A glycine, with no side chain to cover its backbone, lay in a strand at the site studied here on bL21, a protein of the bacterial large ribosomal subunit. The binder was an antibody Fv. Every structure and binding outcome described here was predicted by computation, and none came from an assay.

Target sequence: MFAIIETGGKQYKVQQGDVLYIEKLNAGEGESVTFDRVLAVSKDGGLVTGSPVVAGATVSGKIEKHGRGQKITVYKYKPKKNYRRKQGHRQPYTKVTIESIQA

Starting design: VH: QVQLVQSGAEVKKPGASVKVSCKAFGYTFTSHWLHWVRQAPGQGLEWVGWISPSSGNARYAQKFQGRVTMTRDTSISTAYMELSRLRSDDTAVYYCARGTSSSPYTLGSWGQGTMVTVSS VL: DIQMTQSPSSVSASVGDRVTIACQASQYIDDFLNWYQQRPGKAPQLLIYKASNLQSGVPSRFSGSGSGTDFTLTINSLQPEDFATYYCQQYDTSQLTFGGGTKLEIK

Predicted starting complex, target first:
């Protein structure tokens, strides 16, 4: 099962357990948040799309950290291919773990 | 007080399957993820995967994809890990561990471990 | 996967010593790192979460520091009960990995 959520003017395809860097949220670190703009949900019976949101669908996330992008000095280590995504974070962000998708 | 109680030691032959249980006490079983972590004799810790008791969804370490299945029975607050097509290097103590409220990926409470021995 | 390298693999020290254990990630993991203690014959126990936060009930002689790729666990004034193996674990990604462990032996 996956969902498409909208937060901070951007869309994210999420599954339970995903770790995301998203536009900064106002809730505190260690708090759980509910993403109320769920645009689509994929579940056993197929894709359910909203107009604009899927009624009754919710996604919850755990706020891991609020931060800002920083330049990262690469010394002896070769970055993994997805490491560049983190190196580019110079804007305020929130790191979130997707706890649940209710549909 | 949170407590995770695991099933007893198992001895299996190569090619068999094993199913280890983890019964939860002292908290709402569906409110936290349960992880499985193994430790071969004299070796370090290796993450196997997690299950969400509320949804039944699971995620596995890439090494175990296709050989491991994690399930749960919410009526008895019990999680299970089944490992198939066993081989001698699957000999290990298998731990269940619960996520924390600070992060579902921080392992705050651990079961006592279940020794699984795979030998011909 | 993110590889976690611990050093040293073992260390011998006396009661009262200050011991430092290092953990290095193969890529940037911010501060998403936990430390666990495992006494012989026992399950691991959480010591430190998110690089520097002491878990409830952990003595203040334990501390963690670092971010990015380089992390340190420090034990000030080593006690006999600190004889154990220590593991770091990253959770920057959804594929959790542990370091190889550092065995602390008490002289």
């Amino acid at each position: 099962m996956f969902a498409i959520i909208e937060t901070g003017g951007k869309q994210y395809k999420v599954q339970q357990g995903d770790v995301l860097y998203i536009e900064k949220l106002n809730a505190g670190e260690g708090e759980s948040v509910t993403f109320d703009r769920v645009l689509a949900v994929s579940k056993d019976g197929g894709l359910v799309t909203g107009s604009p949101v899927v009624a009754g669908a919710t996604v919850s996330g755990k706020i891991e950290k609020h931060g800002r992008g920083q330049k990262i000095t690469v010394y002896k280590y070769k970055p993994k291919k997805n490491y560049r995504r983190k190196q580019g974070h110079r804007q305020p962000y929130t790191k979130v773990t997707i706890e649940s998708i209710q549909a | 007080q949170v407590q995770l109680v695991q099933s007893g030691a198992e001895v299996k032959k190569p090619g068999a399957s094993v199913k280890v249980s983890c019964k939860a006490f002292g908290y709402t079983f569906t409110s936290h993820w349960l992880h499985w972590v193994r430790q071969a004799p004299g070796q370090g810790l290796e993450w196997v995967g997690w299950i969400s008791p509320s949804s039944g969804n699971a995620r596995y370490a890439q090494k175990f994809q296709g050989r491991v299945t994690m399930t749960r029975d919410t009526s008895i607050s019990t999680a299970y890990m089944e490992l198939s097509r066993l081989r001698s290097d699957d000999t290990a103590v298998y731990y269940c561990a619960r996520g924390t409220s600070s992060s579902p990926y921080t392992l705050g409470s651990w079961g006592q471990g279940t020794m699984v021995t795979v030998s011909s | 996967d993110i590889q976690m390298t611990q050093s040293p693999s073992s260390v011998s020290a006396s009661v009262g010593d200050r011991v430092t254990i290092a953990c290095q990630a193969s890529q940037y993991i911010d501060d998403f790192l936990n430390w666990y203690q495992q006494r012989p014959g026992k399950a691991p126990q959480l010591l430190i979460y998110k690089a520097s936060n002491l878990q409830s009930g952990v003595p203040s002689r334990f501390s963690g520091s670092g971010s990015g790729t380089d992390f340190t666990l420090t034990i000030n004034s080593l006690q006999p009960e600190d004889f154990a193996t220590y593991y770091c674990q990253q959770y920057d990604t959804s594929q959790l990995t542990f370091g190889g462990g550092t065995k602390l032996e008490i002289k």

Heavy and light chain residues carry the prefixes H: and L:, and are numbered sequentially along each chain. Residues without a prefix belong to the target. At the start, the heavy chain covered that glycine, Gly17, along with Gln16 and Thr97, while the light chain faced Glu64, Lys65 and Lys95. Each step made one swap in the current lead, the best design so far.

Step 1 put aspartate in place of L:Lys50, a CDR-L2 residue that formed a salt bridge with Glu29 and a hydrogen bond to the Glu64 backbone. In this mutant, predicted target binding was greatly diminished. No reliable pose emerged, but a negative charge probably suited the neighbouring glutamates poorly. The starting design remained the current lead.

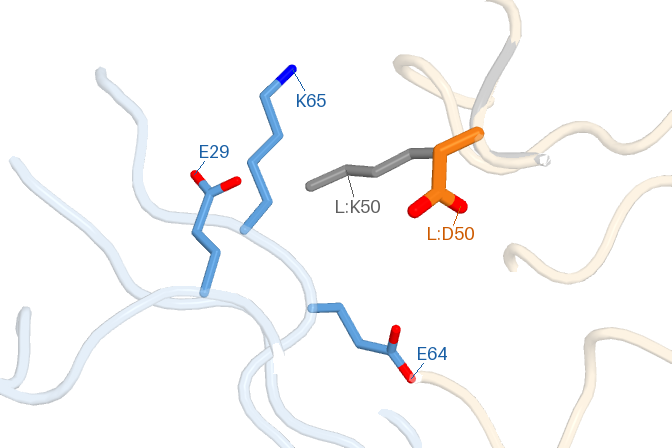
Aspartate (orange) in place of L:Lys50 (gray), laid onto the earlier design's pose, with target residues Glu29, Glu64 and Lys65 in blue. In every panel, a dashed line is a polar contact in that particular model; only those that persist from model to model count as bonds in the text.

Step 2 put aspartate in place of H:Ser55, which hydrogen-bonded to Gln16 from CDR-H2. Predicted affinity following the swap turned out higher. Aspartate kept that bond, the pose shifted, and H:Tyr105 came to rest against Val19. A carboxylate may accept a hydrogen bond from the glutamine amide better than a hydroxyl does, though the shift could also have contributed. This variant became the current lead.

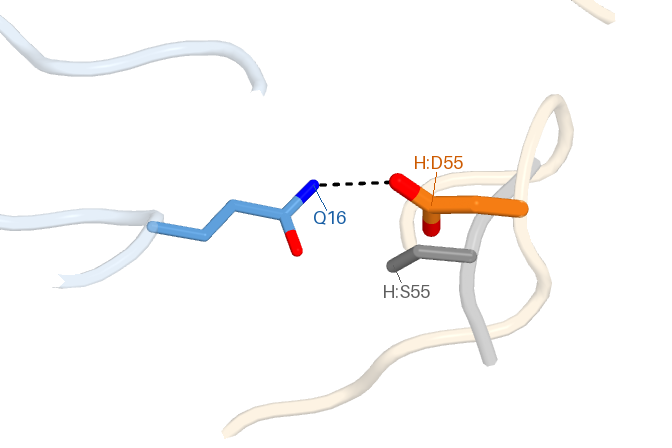
Aspartate in place of H:Ser55, with target Gln16.

Step 3 put histidine in place of L:Phe32, whose ring lay against Glu64, Lys65 and Lys95 from CDR-L1. The change seemed to hurt predicted binding badly. The complex could not be modelled with confidence. Those target side chains have hydrocarbon stems beneath their charged tips, and a polar ring may have been a poor partner for them. The swap was dropped.

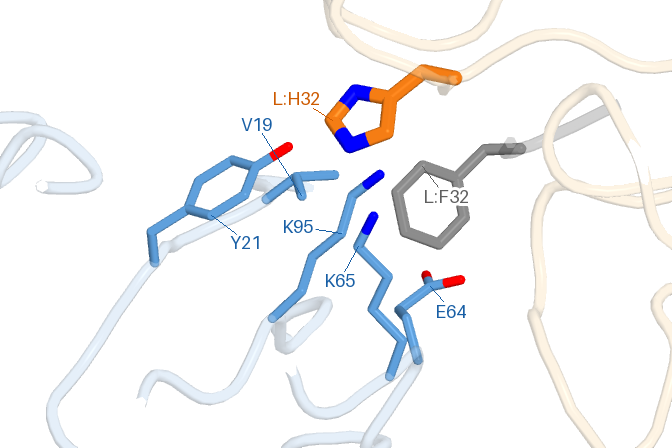
Histidine in place of L:Phe32, with target Val19, Tyr21, Glu64, Lys65 and Lys95.

Step 4 put methionine in place of L:Thr93, a CDR-L3 residue that only grazed Val19. In the prediction, the variant looked like a worse binder than the current lead. Methionine found no lasting contact. L:Asp31 gained a salt bridge with Lys95 and L:Phe32 reached Val19, but L:Asp30 and L:Phe32 stopped packing against Lys65, and L:Asp92 lost its hydrogen bond to Tyr21. The longer side chain apparently unsettled its neighbours, and threonine stayed.

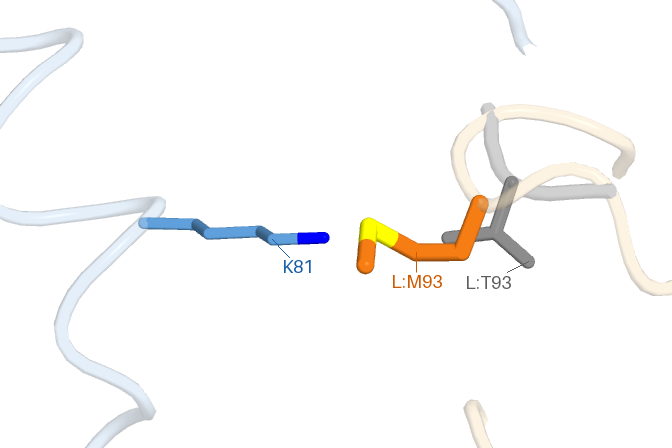
Methionine in place of L:Thr93, with the old binder laid onto the new pose and target Lys81 drawn.

Step 5 put phenylalanine in place of H:Trp33, which rested on Gly17 and Glu99 from CDR-H1. As far as predicted binding went, the swap was detrimental. Phenylalanine touched the same residues, so the contacts did not explain the loss, although a smaller ring may have covered them less fully. Tryptophan was retained.

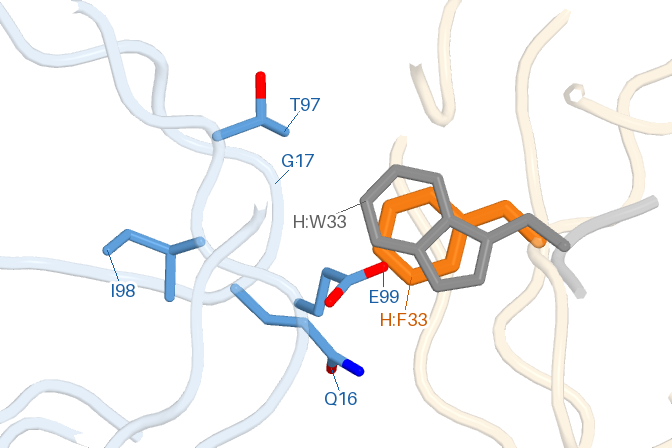
Phenylalanine in place of H:Trp33, with target Gln16, Gly17, Thr97, Ile98 and Glu99.

Step 6 put aspartate in place of H:Tyr105, the CDR-H3 residue that hydrogen-bonded to the Gly17 backbone and leaned on Val19 and Thr97. One would have expected this variant to bind far more weakly than the current lead. It gave no trustworthy pose. A short, charged side chain presumably could neither reach the backbone nor cover the valine and threonine. The current lead was unchanged.

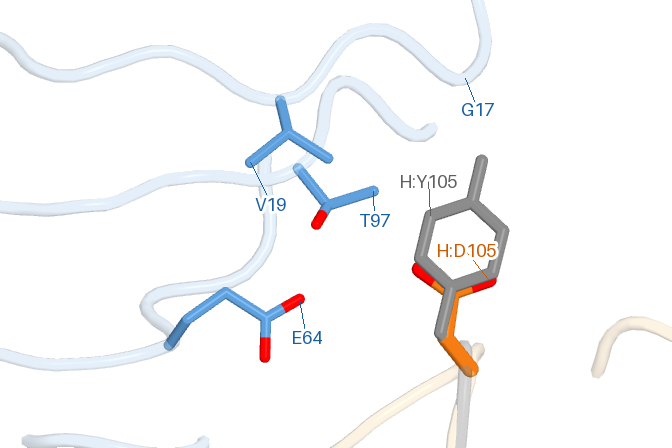
Aspartate in place of H:Tyr105, laid onto the earlier design's pose, with target Gly17, Val19, Glu64 and Thr97.

Step 7 put isoleucine in place of L:Asp31, a CDR-L1 residue that lay against Lys65 and formed a salt bridge with it. In this mutant, predicted target binding was enhanced. Isoleucine kept the packing without the charge pair. Meanwhile L:Lys50 left Glu29 to pack and form a salt bridge with Glu64, which also gained a hydrogen bond from L:Tyr91. An exposed salt bridge is often worth little because water competes for both partners, so nonpolar contact with the lysine stem and better engagement of Glu64 plausibly outweighed its loss. The swap was carried forward.

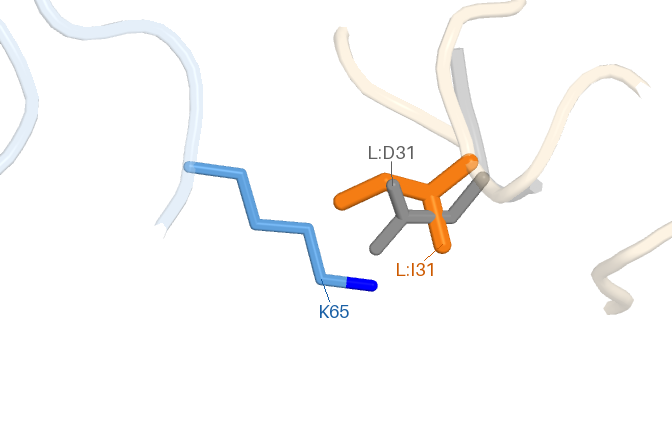
Isoleucine in place of L:Asp31, with target Lys65.

Step 8 put isoleucine in place of L:Gln27, a CDR-L1 residue with no persistent target contact. As modelled, the variant looked like neither a better nor a worse binder than the current lead. Isoleucine did not engage the target either, which probably explained the indifference. The swap was not adopted.

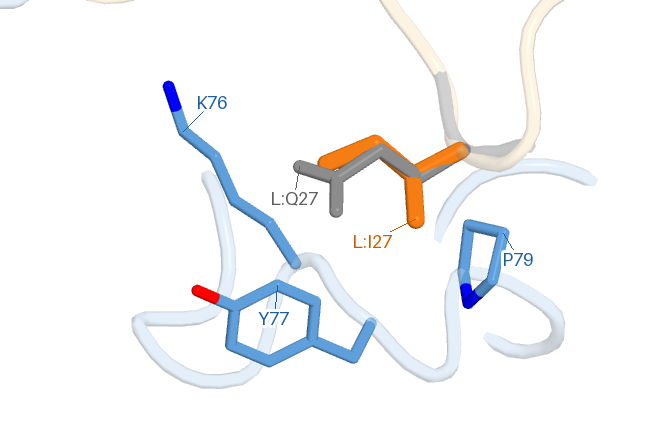
Isoleucine in place of L:Gln27, with the old binder laid onto the new pose and target Lys76, Tyr77 and Pro79 drawn.

Step 9 put aspartate in place of H:Ser101 in CDR-H3, whose backbone hydrogen-bonded to Lys62. The change seemed to do next to nothing for predicted binding. The backbone bond survived, and no salt bridge to the lysine appeared. A contact made through the main chain likely depended little on the side chain. Serine stayed.

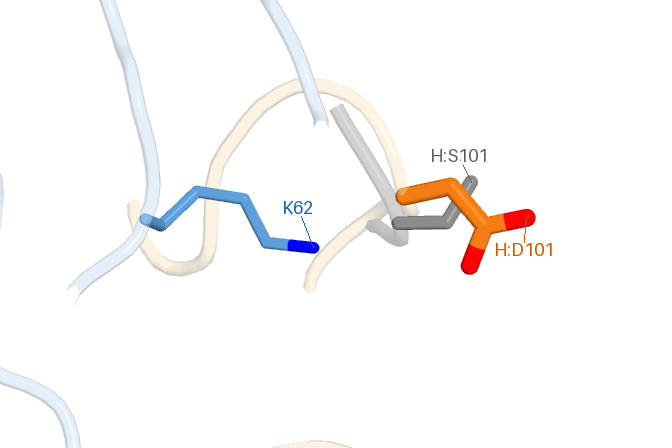
Aspartate in place of H:Ser101, with target Lys62.

Step 10 put leucine in place of L:Phe32, which still contacted Glu64, Lys65 and Lys95. The modelled variant looked like a better binder than the current lead. Leucine packed against Lys95 alone, so added contacts could not explain the gain. Taken with the histidine result, this suggested that the position called for nonpolar character rather than a ring, and that a smaller aliphatic group fitted more comfortably. Leucine joined the current lead.

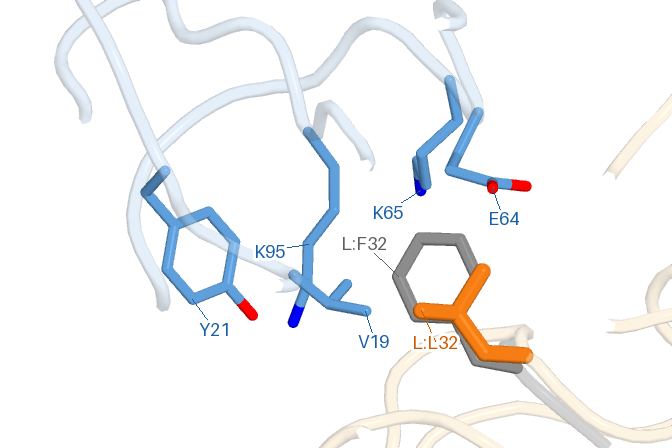
Leucine in place of L:Phe32, with target Val19, Tyr21, Glu64, Lys65 and Lys95.

Step 11 put histidine in place of H:Trp50, which covered Gln16 and Gly17 from CDR-H2. For computed binding, the swap was strongly detrimental. Histidine hydrogen-bonded to Gln16, H:Trp33 and H:Ser52 closed against that glutamine, and H:Trp33 bonded to the Glu99 backbone. However, H:Asp55 and H:Asn57 lost their hydrogen bonds to Gln16. The broad indole may have held the glutamine where the rest of the loop could reach it. Tryptophan was kept.

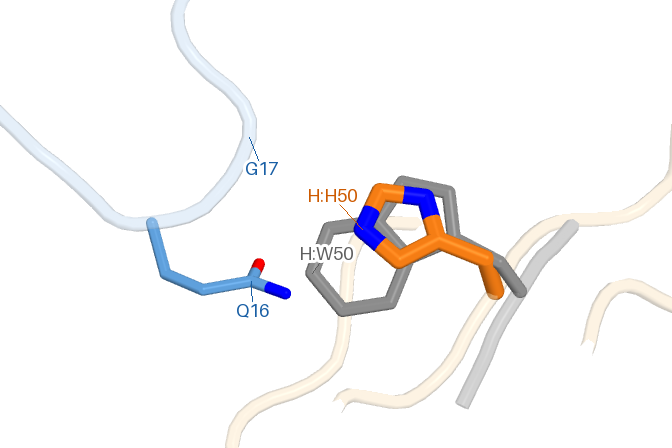
Histidine in place of H:Trp50, with target Gln16 and Gly17.

Step 12 again put phenylalanine in place of H:Trp33, which still lay on Gly17 and Glu99, now in a design carrying L:Ile31 and L:Leu32. One would have expected the variant to bind more weakly than the current lead. This time phenylalanine touched only Glu99, supporting the idea that the smaller ring spanned this surface less well. The swap was discarded.

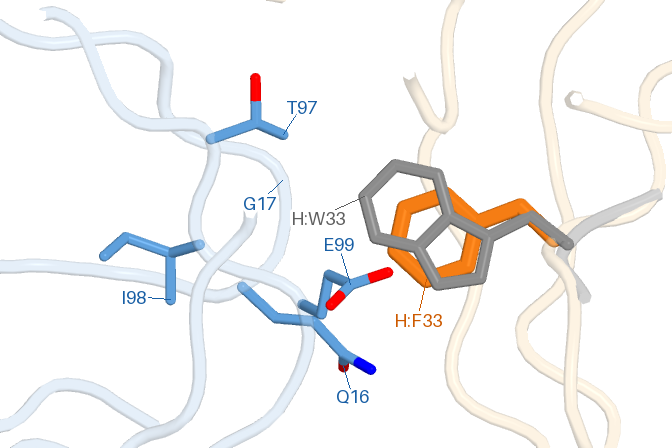
Phenylalanine in place of H:Trp33, with target Gln16, Gly17 and Thr97 through Glu99.

Step 13 put isoleucine in place of L:Asp92, the CDR-L3 partner in a salt bridge with Lys95. In this mutant, predicted target binding was sharply diminished. No dependable pose was obtained, but the lost charge pair was a likely cause. The same exchange had been favored at L:Asp31, perhaps because Lys65 had another acidic partner in L:Asp30, whereas Lys95 relied on L:Asp92. Aspartate stayed.

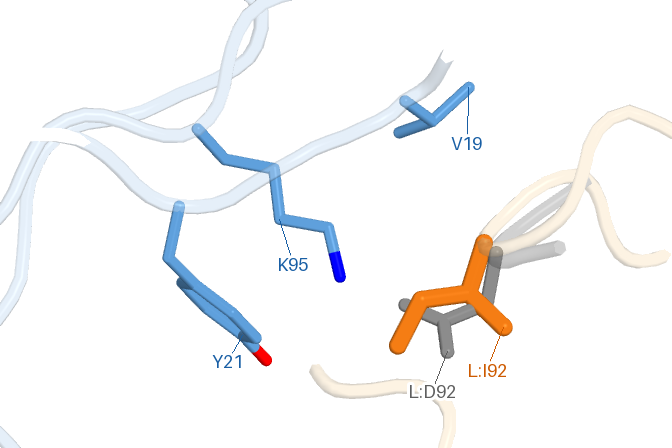
Isoleucine in place of L:Asp92, laid onto the earlier design's pose, with target Val19, Tyr21 and Lys95.

Step 14 put glutamate in place of H:Pro104, which sat against Lys62 and Thr97 from CDR-H3. Computed affinity following the swap turned out lower. The packing disappeared, and the new carboxylate lay near Glu99. Repulsion probably contributed, as may the loss of proline's rigidity. Proline was retained.

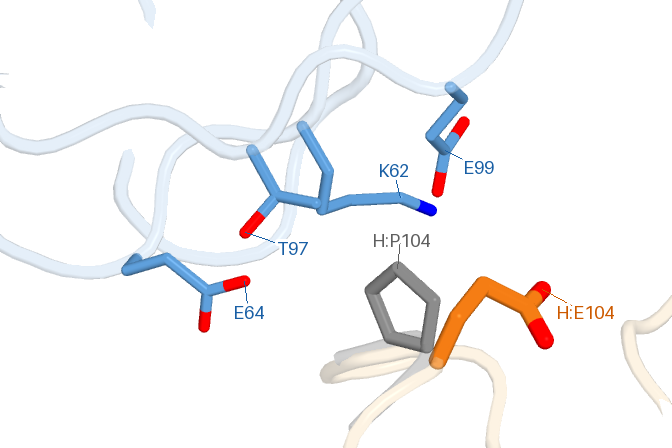
Glutamate in place of H:Pro104, with target Lys62, Glu64, Thr97 and Glu99.

Step 15 put leucine in place of H:Trp50, the ring over Gln16 and Gly17. The change seemed to hurt modelled binding severely. Leucine merely brushed Gln16. As with histidine, H:Trp33 and H:Ser52 packed against the glutamine while H:Asp55 and H:Asn57 lost their bonds to it. Apparently neither a small ring nor an aliphatic group could substitute for the large, flat indole. The current lead stood.

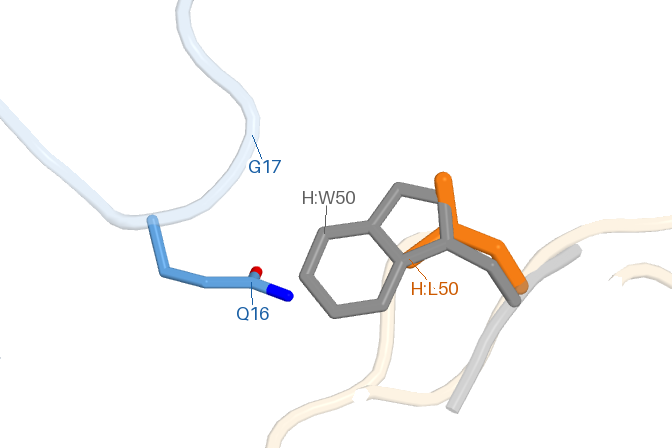
Leucine in place of H:Trp50, with target Gln16 and Gly17.

Step 16 put isoleucine in place of H:Tyr105, which hydrogen-bonded to the Gly17 backbone and lay across Gly17, Val19 and Thr97. The variant looked, by prediction, like a far worse binder than the current lead. Isoleucine touched Glu64 instead. L:Tyr91 lost its bond to that glutamate, and L:Lys50 gave up its packing and salt bridge there and returned to Glu29. New contacts from L:Leu32 to Lys65 and from the L:Asp92 backbone to Lys95 evidently did not compensate. Like aspartate, isoleucine lacked tyrosine's reach, ring and hydroxyl, any of which may have mattered. Tyrosine stayed.

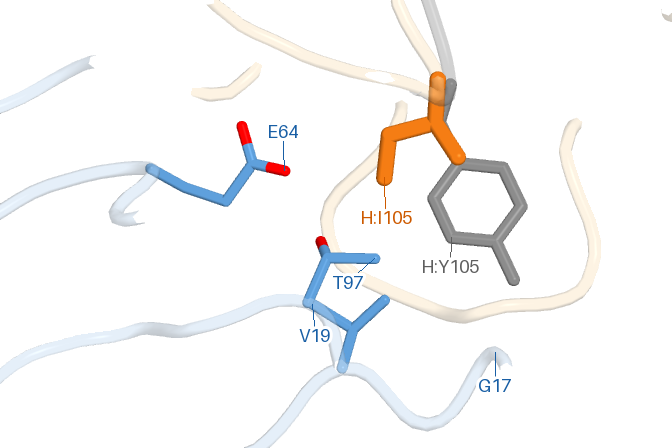
Isoleucine in place of H:Tyr105, with target Gly17, Val19, Glu64 and Thr97.

The best design overall was the one reached at step 10, with aspartate in place of H:Ser55, isoleucine in place of L:Asp31 and leucine in place of L:Phe32. It was predicted to bind far better than the start, and its interface was modelled with confidence.

Final design: VH: QVQLVQSGAEVKKPGASVKVSCKAFGYTFTSHWLHWVRQAPGQGLEWVGWISPSDGNARYAQKFQGRVTMTRDTSISTAYMELSRLRSDDTAVYYCARGTSSSPYTLGSWGQGTMVTVSS VL: DIQMTQSPSSVSASVGDRVTIACQASQYIDILLNWYQQRPGKAPQLLIYKASNLQSGVPSRFSGSGSGTDFTLTINSLQPEDFATYYCQQYDTSQLTFGGGTKLEIK

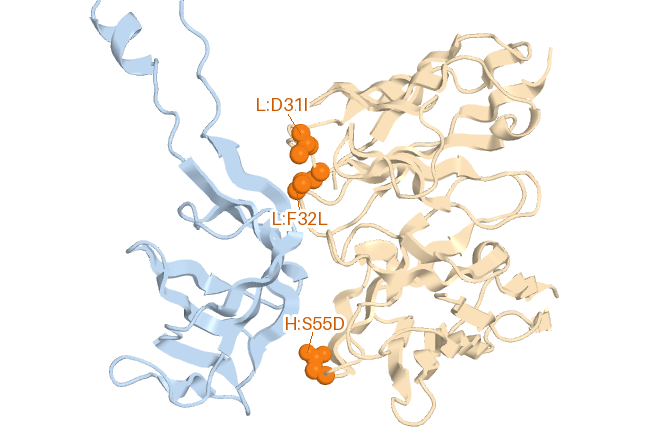
The whole final complex, with the target pale blue, the binder pale orange and the side chains that differ from the start as orange spheres.

On the heavy chain, the predictions favored large aromatic side chains around Gly17: H:Trp33 reaching to Glu99, H:Trp50 covering Gln16, and H:Tyr105 bonding to the glycine backbone while lying on Val19 and Thr97. They also favored H:Asp55 as a hydrogen-bond partner for Gln16, and the compact, uncharged H:Pro104 against Lys62 and Thr97. H:Ser52, H:Asn57, H:Arg59 and H:Ser103 supplied further polar contacts but were never varied.

On the light chain, the predictions favored a positive L:Lys50 by Glu64 and a negative L:Asp92 by Lys95, with the aliphatic L:Ile31 and L:Leu32 against Lys65 and Lys95 respectively. The swaps at L:Gln27 and H:Ser101 made little difference. The changes to avoid, by these predictions, were shrinking the heavy chain aromatics, placing an acid at L:Lys50 or H:Pro104 near the target's glutamates, removing the acidic partner of Lys95, putting polar histidine at L:32, and lengthening L:Thr93 to methionine.